# Mutations in an antibody Fv against a Tepidibacillus STAS/SEC14 domain-containing protein

The target was a STAS/SEC14 domain-containing protein from Tepidibacillus: MEHPIIAYPSENRIEWSYRREDSVMLLLELIEKNLLLLQGKPFVFLVDIRLIRYILPDDKKIIFQLIHQIKSHGLVGLAYLVDFRNYIRMQTLISLNQLPFKEVVFKREDEARKYLNDLITDSLKKCIL

The starting Fv, numbered sequentially along each chain, was: VH: EVQLVESGGGLVQPGGSLRLSCAASEITSDEYADRWVRQAPGKGLEWVSDIDSDGSTDYADSVKGRFSISRDNSKNTMYLQMSDLRAEDTAVYYCARSWVENDQYKDVWGQGTTVTVSS VL: DIQMTQSPASLSASVGDRVTISCQASQDIDDYLNWYQHKPGRAPKLLIFDAVILLTGVPSRFSGSGSGTHFTLTISSLQPEDIATYYCLQHLYDPPTFGGGTKVEIK

In silico complex, binder last:
Amino acid sequence: MEHPIIAYPSENRIEWSYRREDSVMLLLELIEKNLLLLQGKPFVFLVDIRLIRYILPDDKKIIFQLIHQIKSHGLVGLAYLVDFRNYIRMQTLISLNQLPFKEVVFKREDEARKYLNDLITDSLKKCIL
Amino acid sequence: EVQLVESGGGLVQPGGSLRLSCAASEITSDEYADRWVRQAPGKGLEWVSDIDSDGSTDYADSVKGRFSISRDNSKNTMYLQMSDLRAEDTAVYYCARSWVENDQYKDVWGQGTTVTVSS
Amino acid sequence: DIQMTQSPASLSASVGDRVTISCQASQDIDDYLNWYQHKPGRAPKLLIFDAVILLTGVPSRFSGSGSGTHFTLTISSLQPEDIATYYCLQHLYDPPTFGGGTKVEIK
Repeated sequence: MEHPIIAYPSENRIEWSYRREDSVMLLLELIEKNLLLLQGKPFVFLVDIRLIRYILPDDKKIIFQLIHQIKSHGLVGLAYLVDFRNYIRMQTLISLNQLPFKEVVFKREDEARKYLNDLITDSLKKCIL
Repeated sequence: EVQLVESGGGLVQPGGSLRLSCAASEITSDEYADRWVRQAPGKGLEWVSDIDSDGSTDYADSVKGRFSISRDNSKNTMYLQMSDLRAEDTAVYYCARSWVENDQYKDVWGQGTTVTVSS
Repeated sequence: DIQMTQSPASLSASVGDRVTISCQASQDIDDYLNWYQHKPGRAPKLLIFDAVILLTGVPSRFSGSGSGTHFTLTISSLQPEDIATYYCLQHLYDPPTFGGGTKVEIK
């Protein structure tokens, strides 16, 4: 994957393919650029961690720091896509977060994207009222 | 209920070859990982090889270059091709599969197949 | 390779006793440690994965604890069917490595 952060504006979604070699400064630049493509609208975020077989302390620090930095920019939902051996571990890790929106763990990307699409659709309906 | 059945063990001369098979009784529709673990007579358990959900393989140093793990998804079967067998490869060989189903971690082992390397 | 040292090598206890088995890693493995039960003539059985997570169907008298380099498996009330050899396995670093085992017997 050439770009670790990609926006899908028609679906109000940003996807992040987590890799240890990516610099935090590059990630911050890319997320800011991709947020502009969403034009300030509410969005959902997919964090793909399937390349990481073993979730280590530094991985957690980087992932949750980036999420913390974007949570106030209209983020309404968050999904993680993990290797199956990290499924239960990741469930435990996110239960310790205290975010104002739901976080869900998936093994399959089609299920994760469906969940996020349903969630953003429901969020946009509430804005109209 | 997934069951694993090993086959292909037996008596073989040093330098010989065997192929072990591990057939799963049901298709595992979720991602899974497979492995071989062996126990030599009077010894503990030793990890031998694994094959991950993406097909990536790994081997113990003691078997690297001599053993090859593979998987045939159409037959729901995993294999361990053993070549250049040595006396120290004599063991009971177990296959095992792990996956997550209904938010529960699953780990299933076969009953083992015996490989004896002897002149 | 990561060396896994189990202690004791064997133990004998009465039915109903609390049993504790230790496993020491030669370097920090976070919590990537599994516990297996192996009865003679049977396949090994995973009891606990990632130090503390009990598999479905494993009796609740089994529990795991620890992180870093020191881990324990506890049987809160030993039963006759718990006679087995118990192995720890680290799976953070390649190759995965088993401890030497702890044989548990009834007095």

All structures and binding effects described here were predicted by computation, and none was measured experimentally.

## Heavy V100Q + light Y32W + light L92F

This variant was predicted to bind far more weakly than the starting design, the initial reference. Originally, heavy Val100 lay against target Phe84, Tyr87 and Lys107, light Tyr32 hydrogen-bonded to target Arg89 and the Ile55 backbone, and light Leu92 contacted target Tyr54 and Leu56. The larger replacements may have crowded these sites, but the variant could not be placed reliably on the target.

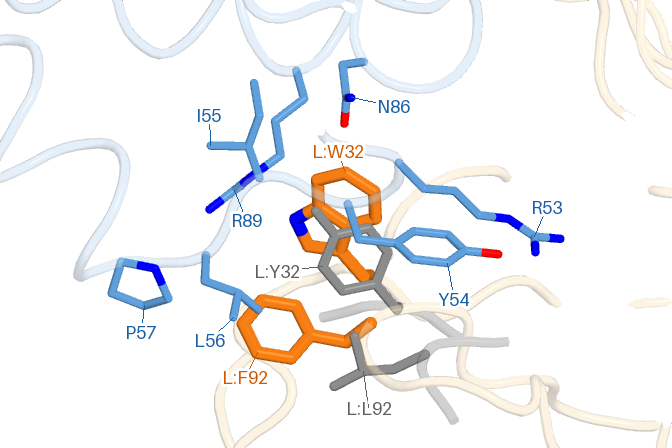
Light Y32W + L92F, with old side chains in gray, new ones in orange, and target residues including Tyr54, Leu56 and Arg89 in blue. In every panel, a dashed line is a polar contact in that particular model; the discussion ignores those that don't recur across predictions.

## Heavy E31M + heavy Y32N + light Y32W

Predicted binding was essentially unchanged. Light Trp32 kept an aromatic ring against target Tyr54 and Arg89 but lacked the tyrosine's hydrogen bonds. In CDR-H1, heavy Met31 reached target Lys107 and Arg108, while heavy Asn32, like its predecessor, only grazed target Phe84. New contacts, including a salt bridge from light Asp30 to target Arg89, may have offset the losses.

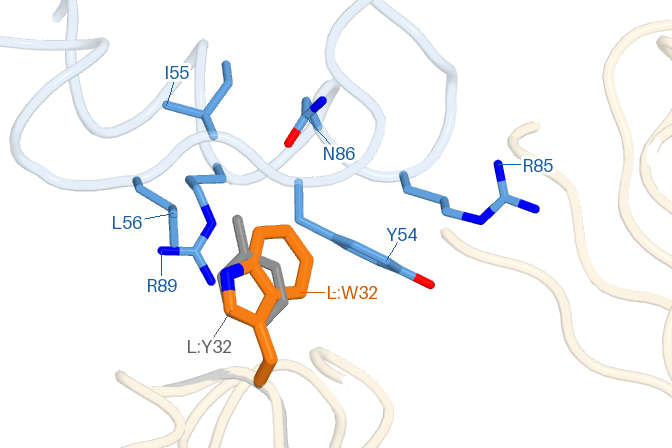
Light Y32W beside target Tyr54, Ile55 and Arg89.

## Heavy D52T + light Y32F + light H91N

With these mutations, the Fv was expected to bind much more weakly. They removed the heavy Asp52 charge that paired with target Arg85, deleted the light Tyr32 hydroxyl, and replaced light His91, which made a backbone hydrogen bond to target Tyr54. Lost polar interactions were a plausible cause, although no dependable model of the complex emerged.

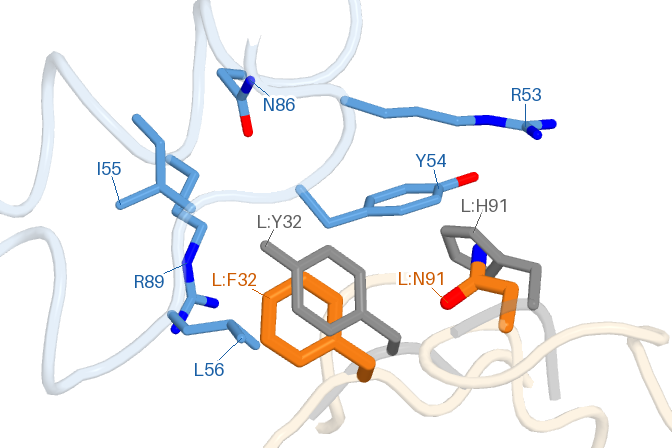
Light Y32F + H91N near target Tyr54, Ile55 and Arg89.

## Light D30L + Y32E + D50L

The variant was computed to bind more weakly. Light Leu50 exchanged a salt bridge with target Arg89 for contact with Ile88, and light Leu30 met target Pro57. Light Glu32 formed its own bridge to target Arg89, but the tyrosine's packing and hydrogen bonds disappeared, as did the light His91 backbone bond. The new contacts apparently could not replace this network.

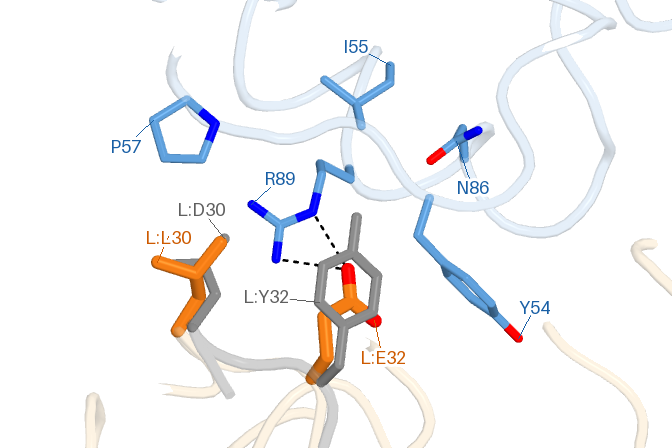
Light Y32E + D30L with target Tyr54, Pro57 and Arg89.

## Light L92Y

This single CDR-L3 mutation gave an Fv predicted to bind more weakly. Light Tyr92 retained the leucine's contact with target Leu56 but lost Tyr54, and light Phe49 came away from target Ile88. Despite some packing gained elsewhere, the bulkier ring seemed a poorer fit than leucine.

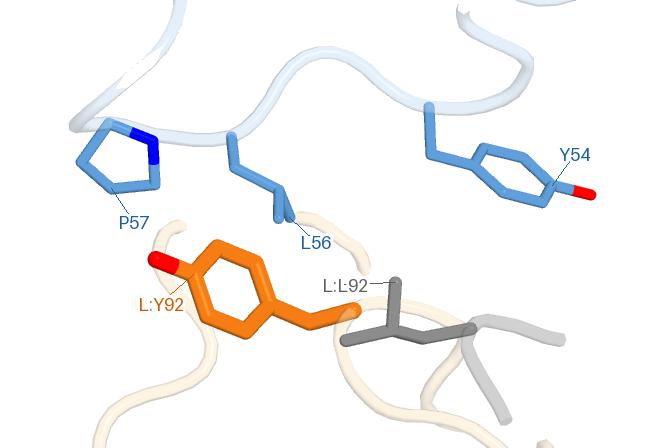
Light L92Y beside target Tyr54, Leu56 and Pro57.

## Heavy S29D

The variant was predicted to bind more tightly and became the reference. Neither serine nor aspartate at this CDR-H1 position touched the target consistently, so contacts did not explain the gain. One possibility was longer-range attraction to target Lys107, which paired with the neighbouring heavy Asp30.

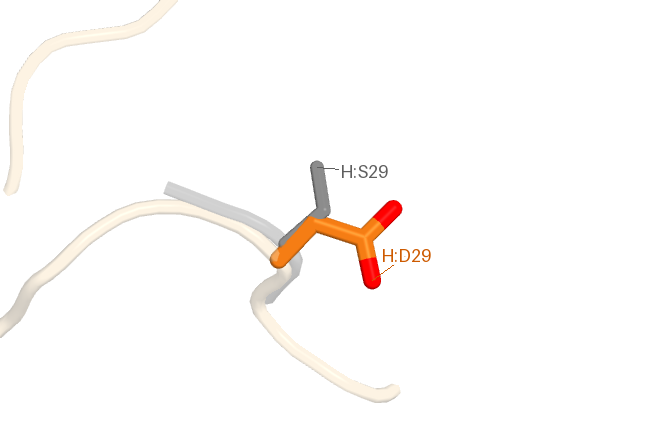
Heavy S29D, with no target residue close enough to draw.

## Heavy D30E + D58K + Q104E

Added to heavy S29D, these mutations left modelled binding about the same and were not retained. Heavy Glu30 preserved the salt bridge to target Lys107 despite its extra methylene group. Heavy positions 58 and 104 made no lasting target contact before or after mutation.

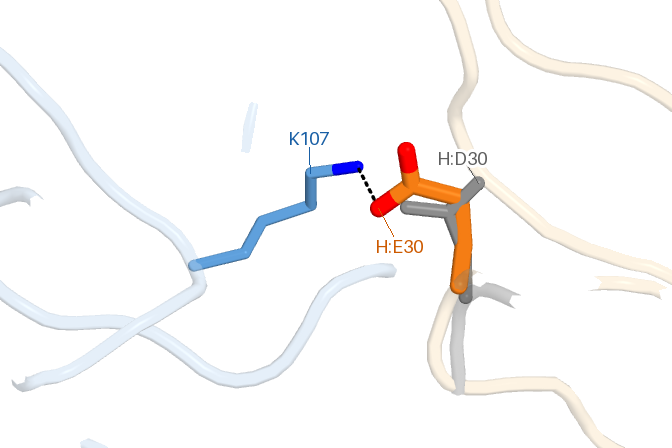
Heavy D30E next to target Lys107.

## Heavy D103F + heavy Y105E + light L92V

This combination was expected to bind far more weakly. In CDR-H3, heavy Phe103 still rested on target Tyr87 but could not reproduce the aspartate's hydrogen bond. Heavy Glu105 lost the packing that tyrosine made with target Phe84 and Arg85 in the reference, whereas light Val92 stayed against target Tyr54. The CDR-H3 losses offered a likely explanation, though neither mutation was tested alone.

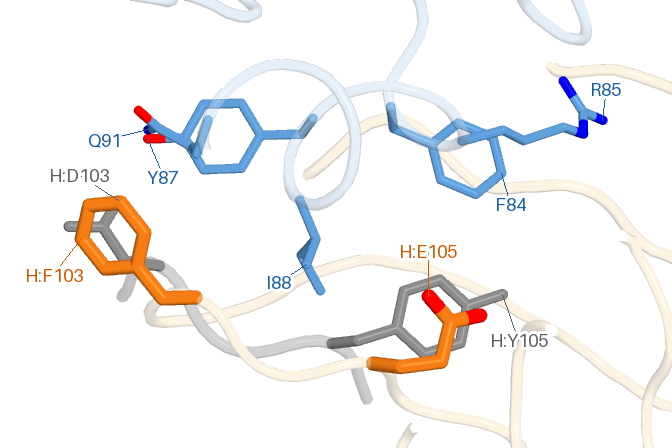
Heavy D103F + Y105E near target Phe84, Arg85, Tyr87 and Ile88.

## Heavy D52E

The Fv was predicted to bind about as tightly as the reference, which was kept. Both aspartate and glutamate at this CDR-H2 position formed a salt bridge with target Arg85, suggesting that the flexible arginine accommodated either length.

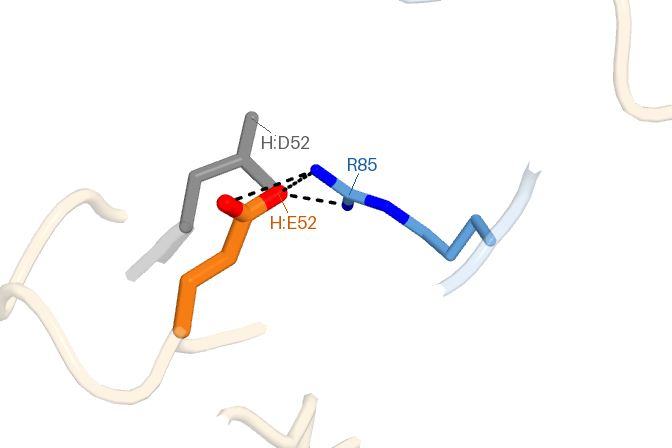
Heavy D52E beside target Arg85.

## Heavy S56E

Computed binding held level, and the mutation was not carried forward. Neither side chain at this CDR-H2 position engaged the target steadily. A salt bridge appeared between heavy Asp30 and target Arg108 without evident benefit, so added negative charge was not helpful everywhere.

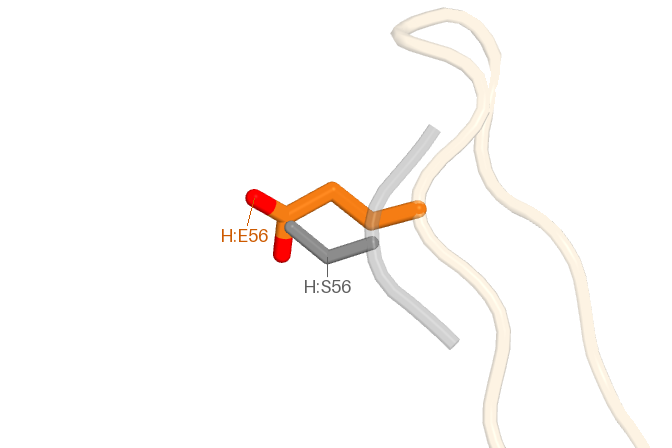
Heavy S56E, with no target residue within drawing distance.

## Heavy D30E + light V52F + light I53F

Predicted to bind more tightly, this variant became the reference, with all three mutations joining heavy S29D. In CDR-L2, light Ile53 had contacted target Ile88, whereas light Phe53 spread across Ile88, Arg89 and Thr92 on the target helix. Light Phe52 made no stable contact, and heavy Glu30 maintained the bridge to target Lys107. The ring's broader coverage was a plausible source of the gain, but this variant did not isolate it.

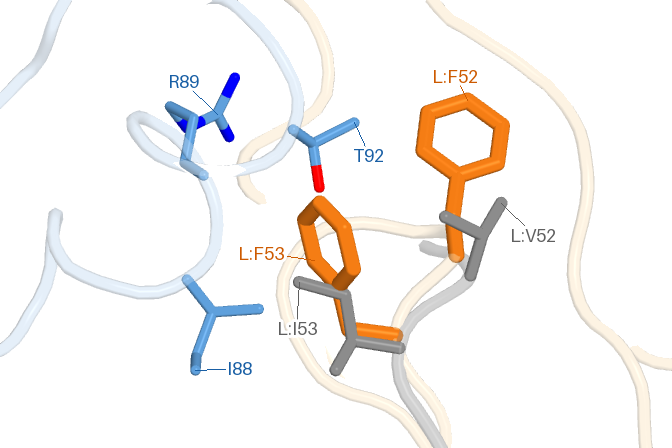
Light I53F + V52F with target Ile88, Arg89 and Thr92.

## Heavy D52E in the light V52F + I53F background

On the updated reference, this mutation again made no appreciable difference to predicted binding. Glutamate paired with target Arg85 just as aspartate had, and heavy Asp52 was retained.

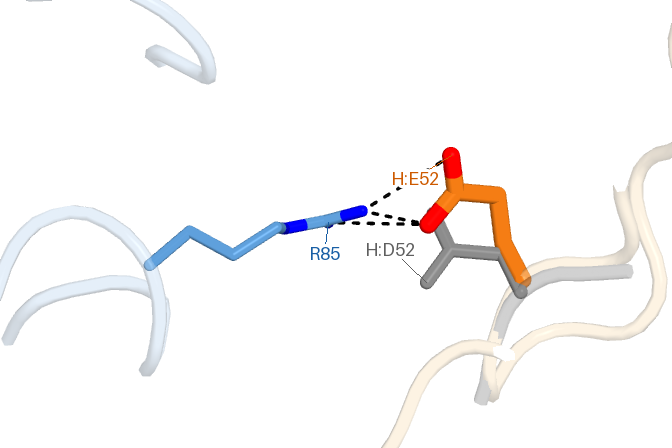
Heavy D52E alongside target Arg85.

## Light D30S + Y32S + D50E

The resulting Fv was modelled as binding much more weakly. Light Glu50 conserved the salt bridge to target Arg89, and light position 30 remained peripheral. Light Ser32, however, only brushed target Tyr54 and Arg89, and the hydrogen bonds of light Tyr32 and His91 were lost. Serine was probably too short to stand in for tyrosine, despite sharing a hydroxyl group.

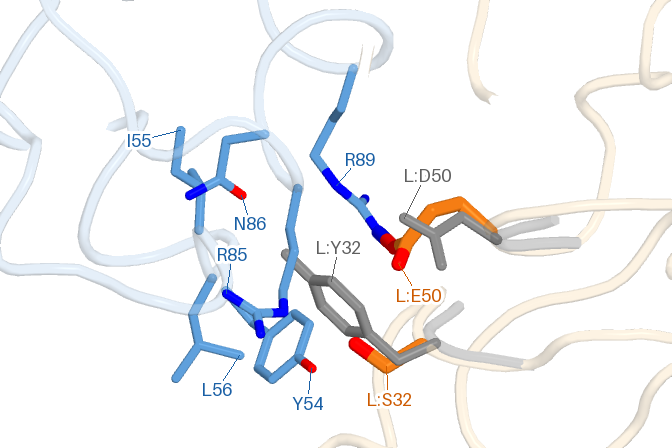
Light Y32S + D50E near target Tyr54, Ile55 and Arg89.

## Heavy E30F + heavy E31Y + light F53T

This variant was predicted to bind far more weakly. Heavy Phe30 gave up the salt bridge to target Lys107, and the small light Thr53 no longer held contact with the target helix. Heavy Tyr31 gained packing against target Phe84 and Lys107, evidently too little to compensate. The whole Fv also shifted on the target, further obscuring each mutation's contribution.

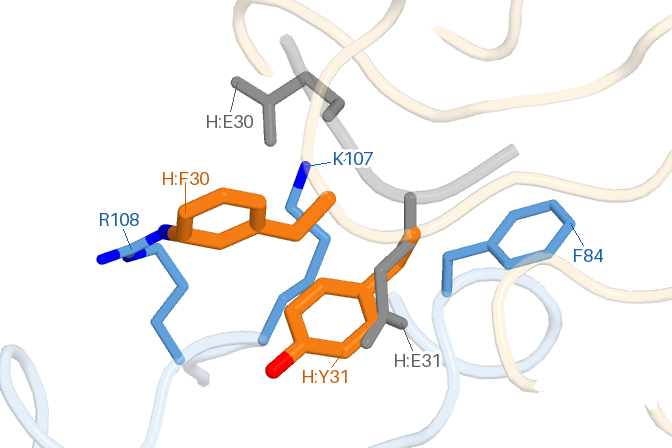
Heavy E31Y + E30F with target Phe84, Lys107 and Arg108.

## Light F53L

With leucine here, the Fv was expected to bind more weakly. Light Leu53 touched target Ile88, as the original isoleucine had, but lost Arg89 and Thr92. This single mutation supported the inference that the broad aromatic ring contributed something a smaller hydrophobic side chain could not.

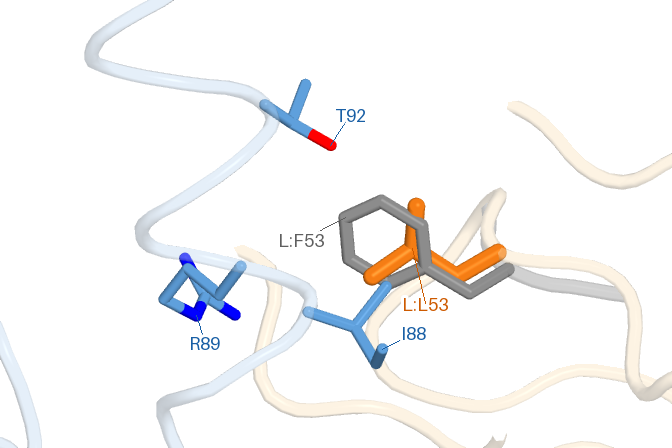
Light F53L beside target Ile88, Arg89 and Thr92.

## Heavy S29D + D30E with light V52F + I53F

The best design carried these four mutations. Its interface was modelled with confidence, and it was predicted to bind far more tightly than the starting Fv.

Its sequence was: VH: EVQLVESGGGLVQPGGSLRLSCAASEITDEEYADRWVRQAPGKGLEWVSDIDSDGSTDYADSVKGRFSISRDNSKNTMYLQMSDLRAEDTAVYYCARSWVENDQYKDVWGQGTTVTVSS VL: DIQMTQSPASLSASVGDRVTISCQASQDIDDYLNWYQHKPGRAPKLLIFDAFFLLTGVPSRFSGSGSGTHFTLTISSLQPEDIATYYCLQHLYDPPTFGGGTKVEIK

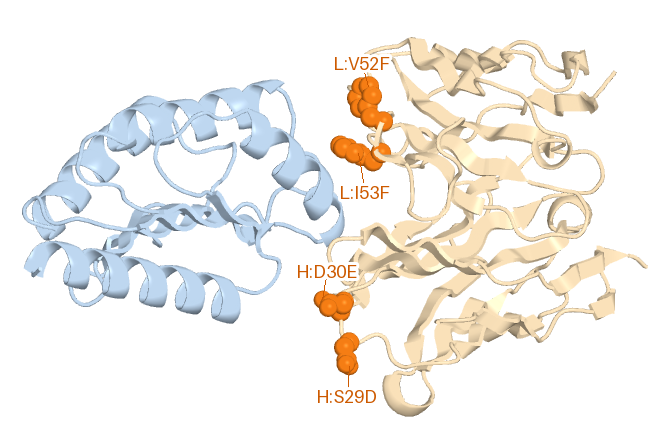
The whole final complex, with the target in pale blue, the Fv in pale orange and the mutated side chains as orange spheres.

The predictions favored acidic side chains opposite the target's basic ones: heavy position 30 facing Lys107, heavy 52 facing Arg85, and light 31 and 50 facing Arg89. Aspartate and glutamate both served at these heavy positions. Aspartate also helped at heavy 29, without a steady contact.

They also favored phenylalanine at light 53 across the target helix, and a large aromatic residue at light 32 against target Tyr54 and Arg89, where tyrosine added hydrogen bonds. Heavy Ala33 and Val100 covered target Phe84, heavy Asp103 hydrogen-bonded to target Tyr87, light Phe49 met target Ile88, and light His91 and Leu92 engaged target Tyr54.

The clearest changes to avoid were tyrosine at light 92 and leucine at light 53, each unfavorable alone. On the less certain evidence of combined mutations, the predictions also disfavored removing the salt-bridging acids, placing serine or glutamate at light 32, and replacing heavy Val100, Asp103 or Tyr105.